# A minibinder at the strand edges and helices of prefoldin subunit beta

The binder covers a pair of β-strands, the turn that joins them, and the neighboring helices of prefoldin subunit beta from TACK group archaea. The strands offer backbone edges for hydrogen bonding, while the helices present a mix of hydrophobic, polar and charged side chains. All structures and binding outcomes described here are computed rather than measured.

Target sequence: MSDELSKLPPNVQERLLRLQQLQQTLQSIMAQKQQVDMEKSEVEQTLAELAKTADDAVIYNNIGSLLVKTEKAKVVESLTDRKSLLDTRSTVINRQEERIKAQVKEAQTKLQEDLSPVSGQGQPLS

Starting sequence of the 77-residue minibinder: MTREEYERNMREAAREVGVLLVPSNSNAENYRSLLIAADAELAKAFLRAFLRRSRIRGQRPVVSREDGREVIRLVPR

In silico complex, binder last:
């Protein structure tokens, strides 16, 4: 595999390595995006369930198997703050995804140009 | 016990005793949820059902007051 890469022109080798790095970065960003989206959905669902709950309902924070009695107002405040942080993270991740997708597309286009016999930038070898 | 086994046993325990369990941070290192119960006795029953479904022996739920807050903690029998 690497031996086949070493037979290509140096500029093509650099473009392939760059493209591989960009694709790995995109994969990592998309995994982070999926995690943030899951957490946002979970917070929104929890807030919706709390809205259906009476203001005097007995609520415990369950941490593993420890139950700590709490107040609805404090839980709503904490979840609202968490939702705001997740919205901000989602915005940053979406911008990162857009930037990396554009770089992948650019790298793919430049690689295709360097390998194309029609482009005139590298004549086909016989 | 895997996180998936823990979560399943928690959900099934809540359904068995008639309390509402709502996830509140499934990505936390220690899984976190909210338990909405009519009283502390139902919350204790929830923990007993969780222990039984998880095959955890030698523990029981105890209600105590810590720093002015009601706490239900698993303690050795």
């Amino acid at each position: 595999m690497s031996d086949e890469l070493s037979k290509l022109p140096p500029n093509v080798q650099e473009r392939l390595l760059r493209l591989q790095q960009l694709q790995q970065t995109l994969q990592s960003i998309m995994a982070q995006k999926q995690q943030v989206d899951m957490e946002k959905s979970e917070v929104e669902q929890t807030l919706a369930e709390l809205a259906k709950t009476a203001d005097d309902a007995v609520i415990y924070n369950n941490i593993g198997s420890l139950l700590v009695k709490t107040e609805k107002a404090k839980v709503v405040e904490s979840l609202t703050d968490r939702k705001s942080l997740l919205d901000t993270r989602s915005t940053v991740i979406n911008r990162q995804e857009e930037r990396i997708k554009a770089q992948v597309k650019e790298a793919q286009t430049k690689l295709q140009e360097d390998l194309s016999p029609v482009s005139g930038q590298g004549q086909p070898l016989s | 016990m895997t996180r998936e086994e823990y979560e399943r046993n928690m959900r099934e325990a809540a359904r068995e005793v008639g309390v509402l369990l709502v996830p509140s941070n499934s990505n936390a290192e220690n899984y976190r949820s909210l338990l909405i119960a009519a009283d502390a006795e139902l919350a204790k029953a929830f923990l007993r059902a969780f222990l039984r479904r998880s095959r955890i022996r030698g523990q029981r739920p105890v209600v105590s007051r810590e720093d002015g807050r009601e706490v239900i903690r698993l303690v050795p029998r």

Each mutant is compared with the parent sequence, the best design up to that point. Edits are always in the binder, and target residues are marked as such.

## The strands and the helix-facing loop

V22→L/I72→V appears to improve predicted binding. In binder strand 1, L22 keeps valine's contacts with target T46 and E49 and also reaches target L50. In strand 4, V72 keeps the backbone hydrogen bond to target L67 but loses contact with target Y60. Leucine's longer reach may help, although neither edit is tested alone. This mutant becomes the parent sequence.

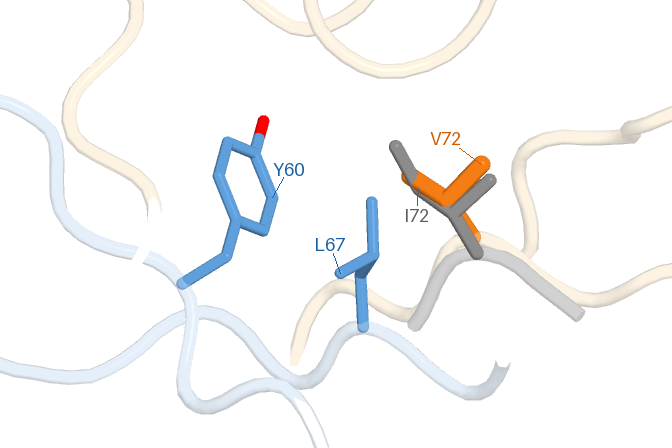
I72→V beside target Y60 and L67, with the old side chain in gray, the new one in orange and target residues in blue. Each close-up shows one of several predicted models, with close polar atoms joined by dashes; the text counts only contacts that most of the models share.

Within the binder, the Y6→L/N27→Q/L34→M change sharply decreases predicted affinity. In helix 1, Y6 hydrogen-bonds to the backbone of target G64, whereas leucine has no hydroxyl and finds no stable contact. Loop residue N27 hydrogen-bonds to target Q35 and E39, but glutamine only grazes the latter. In strand 2, M34 keeps leucine's hydrophobic partners and loses target N61. The missing polar contacts plausibly account for the drop, and the edits are discarded.

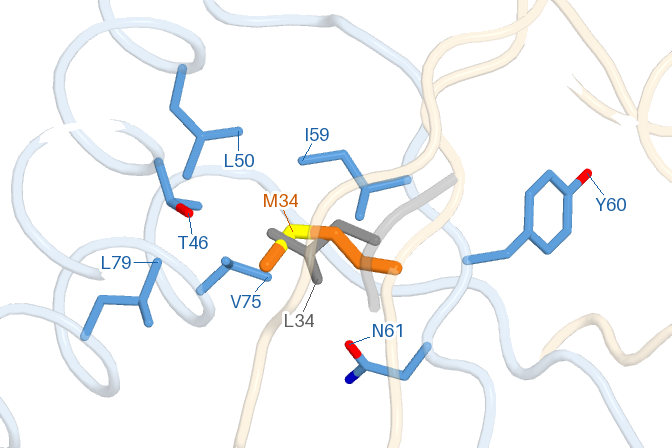
L34→M among target L50, I59, N61 and V75.

Looking at N27→I/L35→Q, the computed verdict is strongly unfavorable. The mutant cannot be placed reliably on the target, so its contacts are unknown. Isoleucine cannot form the side-chain hydrogen bonds of N27, and glutamine puts a polar amide where L35, in strand 2, rests against target Y60 and L67. Either could be costly. The parent sequence stays.

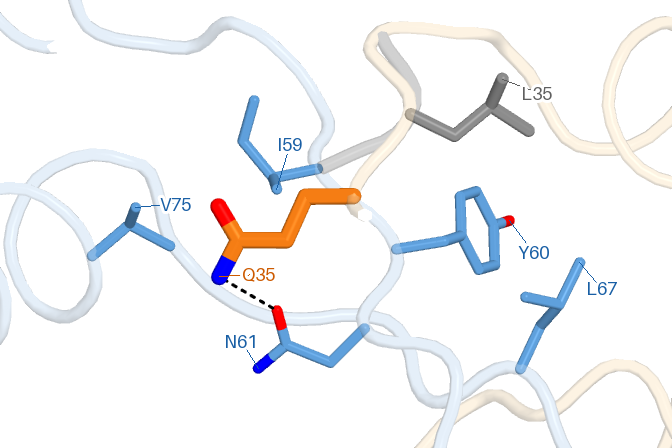
L35→Q with target Y60, L67 and their neighbors.

L22→Y/N25→Y weakens modelled binding and is not kept. Y22 still meets target T46 and E49 but misses L50. In the loop, Y25 lies against target R82 without the hydrogen bond that asparagine makes. Binder S26 and N27 also lose hydrogen bonds to target E42 and Q35, respectively, suggesting that the added bulk displaces the loop.

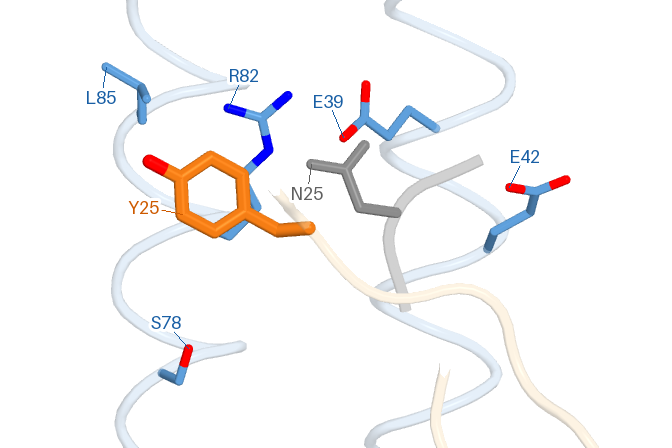
N25→Y near target E39, E42 and R82.

## Strand 2 and its surroundings

S24→T/A37→V appears to improve binding in the prediction. Loop residue T24 makes contact with target L79, where serine's contact is a backbone hydrogen bond to target R82. At the end of strand 2, V37 keeps its backbone pairing with target V58 and adds packing against target V58 and Y60. Both edits put extra carbon beside hydrophobic surface, a likely source of the gain. Binder L22 loses target L50, so that contact seems dispensable. Both edits enter the parent sequence.

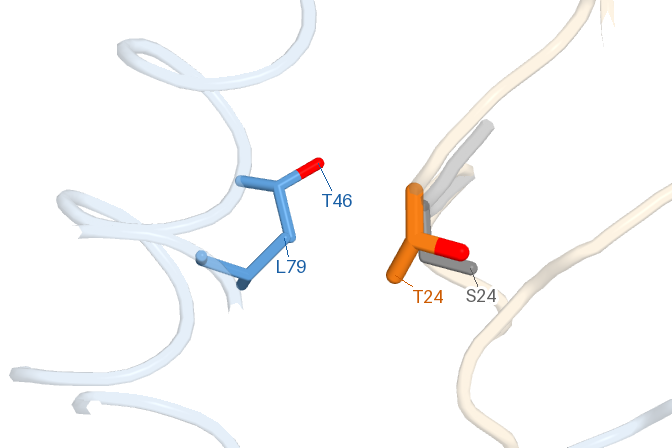
S24→T with target T46 and L79.

The Y6→W/S33→G/A38→K change increases the binder's predicted affinity. W6 gives up tyrosine's hydrogen bond and spreads its larger ring over G64 and S65 in the target's turn. In strand 2, G33 loses serine's side-chain hydrogen bond to target N62 but keeps the backbone pairing, and binder Y31 now settles against that same residue. Loop position 38 only brushes target V58 before and after. Broader coverage of the turn may explain the gain, and all three edits are carried forward.

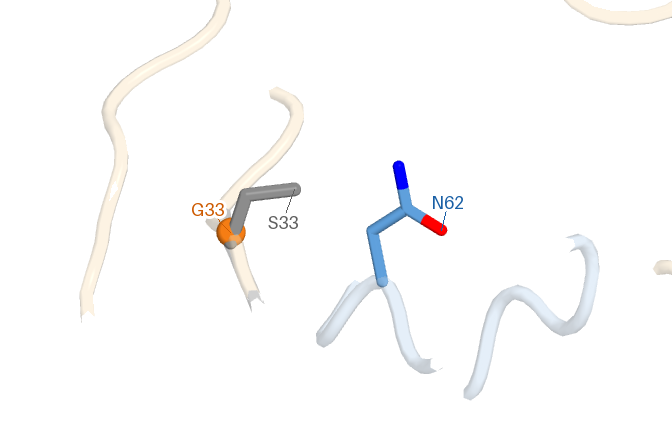
S33→G opposite target N62.

For R32→N/G33→L, the predicted verdict is unfavorable. In strand 2, the long R32 side chain lies against target I63, a contact the shorter asparagine loses. L33 still pairs with target N62, but binder Y31 loses its contacts with target N62 and G64. Leucine may crowd the approach to the turn. The parent sequence is unchanged.

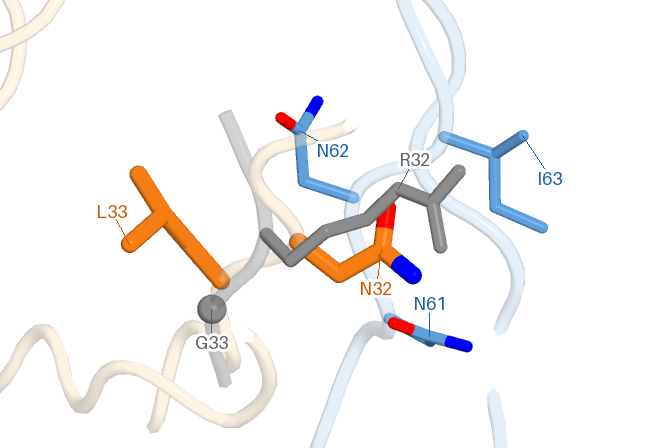
R32→N/G33→L along target N61, N62 and I63.

S26→K/A43→V greatly weakens computed binding and is dropped. K26 keeps the loop's backbone hydrogen bond to target E42 but loses the one made by the serine hydroxyl, despite lysine's complementary charge. Binder T24 and N25 also let go of target R82. In helix 2, V43 touches target Y60 as alanine does. The contacts point to a disturbed loop, though crowding by valine cannot be excluded.

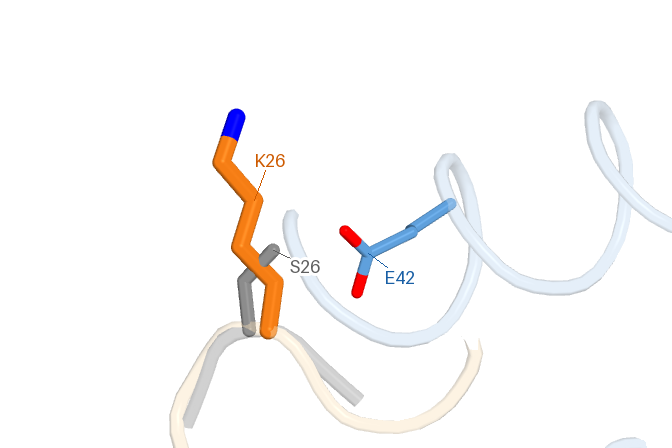
S26→K beside target E42.

## Strand 1 and the target helices

L22→M/G33→A appears to impair predicted binding. M22 reaches target L50, and A33 preserves the backbone pairing with target N62, so the edited sites do not explain the result. The losses lie elsewhere: binder P23, T24 and E70 no longer pack against target E42, L79 and Y60, respectively. A small shift in how the binder sits is possible. Neither edit is kept.

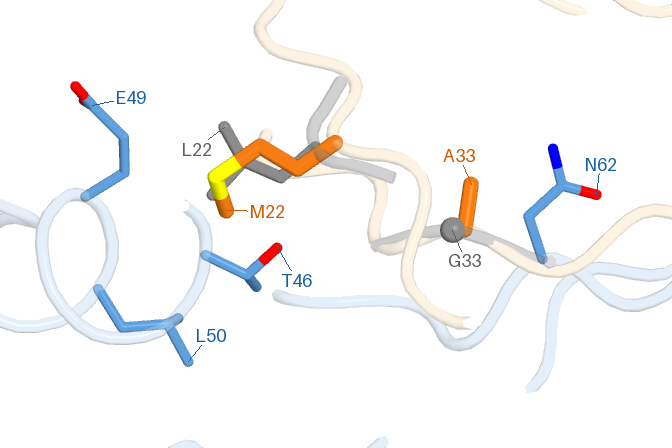
L22→M/G33→A with target T46, E49, L50 and N62.

Within the binder, L20→F/L22→M/K38→R decreases expected affinity by a wide margin. In strand 1, L20 scarcely reaches target T53, whereas F20 leans on target E49. M22 loses that glutamate and retains only target T46. R38, like lysine, stays at the fringe of target V58. Binder P23 and N25 lose hydrogen bonds to target T46 and R82, perhaps because the altered strand pulls the following loop out of place. The parent sequence stands.

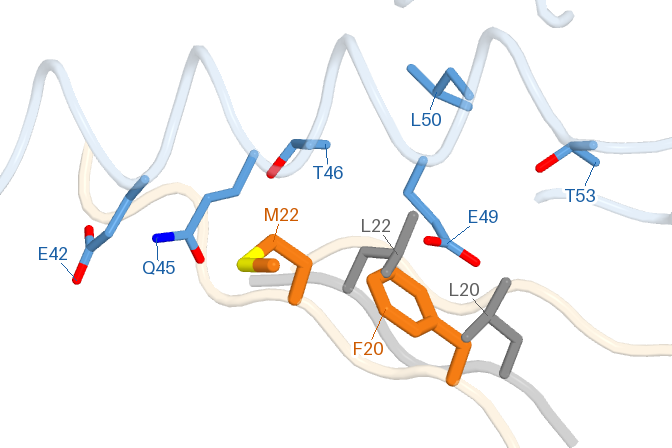
L20→F/L22→M facing target T46, E49, L50 and T53.

Looking at N25→P/R32→P, the modelled verdict is unfavorable. P25 touches target E39 and V43 but gives up asparagine's hydrogen bonds to target E42 and R82. P32 loses target I63 and only skims N62. Proline lacks a backbone NH and restricts the chain's geometry, which probably suits neither this loop nor the strand. Both edits are discarded.

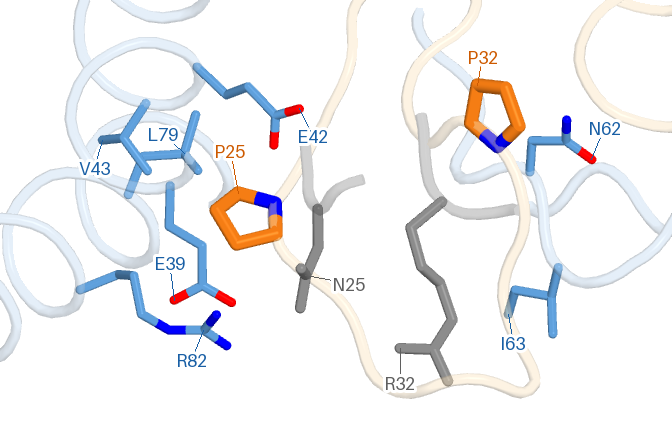
N25→P/R32→P with target E39, E42, V43, N62, I63 and R82.

## Strand 4 and the opposite flank

V72→I/R73→H leaves predicted binding essentially unchanged. In the current parent sequence, V72 contacts target Y60 and L67, and isoleucine does the same with the backbone pairing intact. H73 largely loses arginine's contact with target L66, at no evident cost. Position 72 seems to accept either β-branched hydrophobic residue. The edits are not adopted.

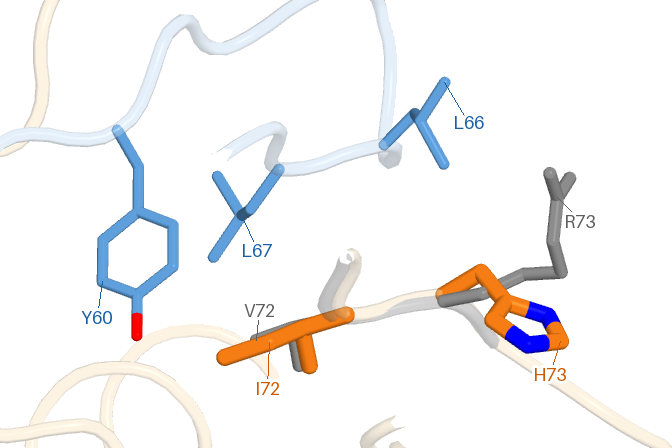
V72→I/R73→H beside target Y60, L66 and L67.

T24→K/N27→R appears to impair modelled binding. K24 hydrogen-bonds to target N61 but abandons threonine's contacts with target L79 and R82. R27 stays against target E39 without asparagine's hydrogen bonds to target Q35 and E39. Positive charge near this acidic helix seems a poor substitute for short, well-placed polar groups. The parent sequence stays.

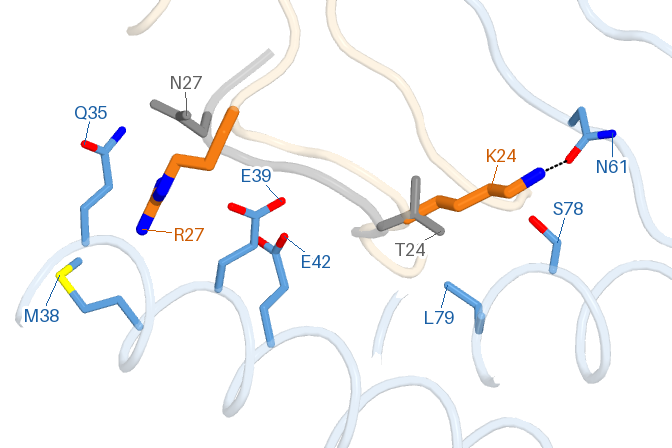
T24→K/N27→R with target Q35, E39, N61 and L79.

The P23→A/E70→W change decreases computed affinity and is not kept. In strand 1, A23 retains the backbone hydrogen bond to target T46 but loses the proline ring's contact with target E42. In strand 4, W70 still pairs with target K69 but loses glutamate's hydrogen bond and packing with target Y60. Either loss could matter, as could the loop's reduced contact with target R82.

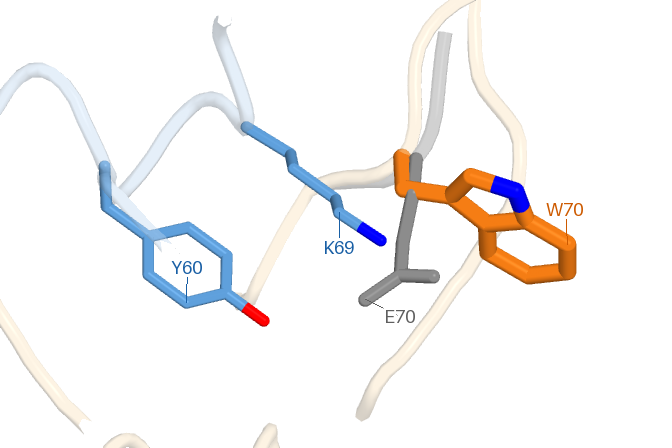
E70→W beside target Y60 and K69.

For L20→Q/L22→H/V71→P, the predicted verdict is strongly unfavorable. No dependable bound arrangement emerges, so any explanation rests on the old contacts. Strand 1 loses leucines facing the target helix, and proline replaces a valine that lies against target L66. Because binder E70 and V72 both pair with the target's backbone, a proline between them could distort strand 4. The edits are discarded.

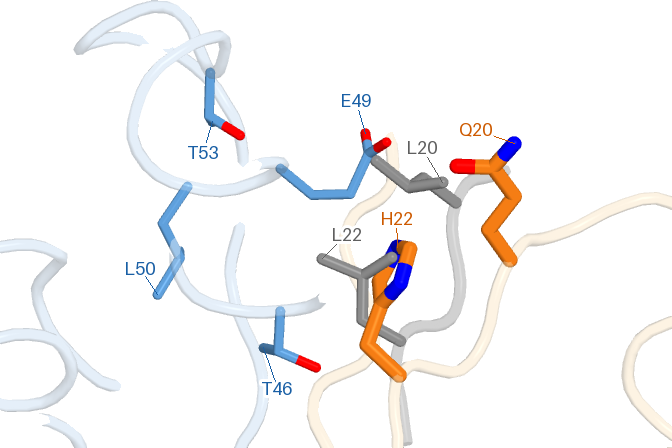
L20→Q/L22→H with target T46, E49, L50 and T53.

V71→R/R73→V leaves expected binding about the same. Both strand 4 positions contact target L66 before and after the swap, probably because arginine's aliphatic stem can stand in for a small hydrophobic side chain. The parent sequence is retained.

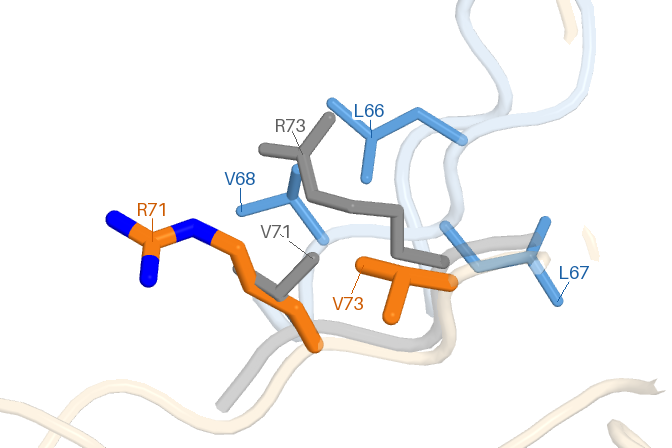
V71→R/R73→V along target L66, L67 and V68.

## The whole interface

The best design carries Y6→W/V22→L/S24→T/S33→G/A37→V/A38→K/I72→V. It is predicted to bind far better than the starting design, and its interface is modelled with confidence.

Final sequence: MTREEWERNMREAAREVGVLLLPTNSNAENYRGLLIVKDAELAKAFLRAFLRRSRIRGQRPVVSREDGREVVRLVPR

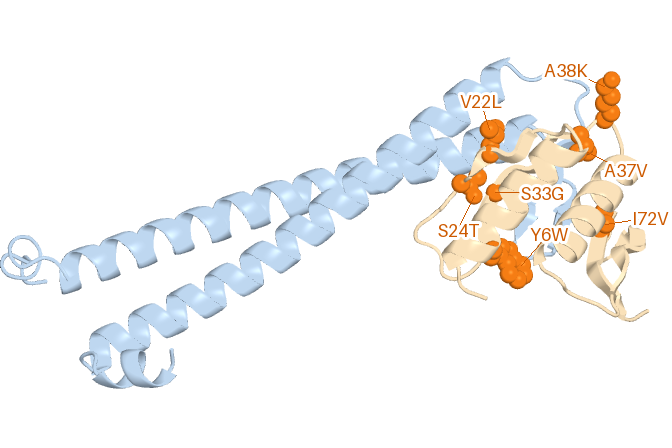
The final complex, with the target in pale blue, the binder in pale orange and side chains that differ from the start as orange spheres.

The predictions favor a binder that pairs with both target strands. Binder positions 33, 35 and 37 form backbone hydrogen bonds with target N62, Y60 and V58, while positions 70 and 72 pair with target K69 and L67. Side-chain preferences are inferences, since every mutant combines edits. Hydrophobic residues at 35, 37 and 72 suit the patch formed by target V58, Y60 and L67, and glutamate at 70 adds a hydrogen bond to that tyrosine. Around the target's turn, the favored combination is a large aromatic at 6, tyrosine at 31, arginine at 32 and glycine at 33.

Against the helices, the predictions favor leucine at 22 and proline at 23, followed by the compact polar run T24, N25, S26 and N27, which hydrogen-bonds to target Q35, E39, E42 and R82. They argue against bulky or long cationic residues in that loop, polar replacements at 22 and 35, and proline at 25, 32 or 71. Positions 71 and 73 look more permissive, accommodating an exchange of valine and arginine.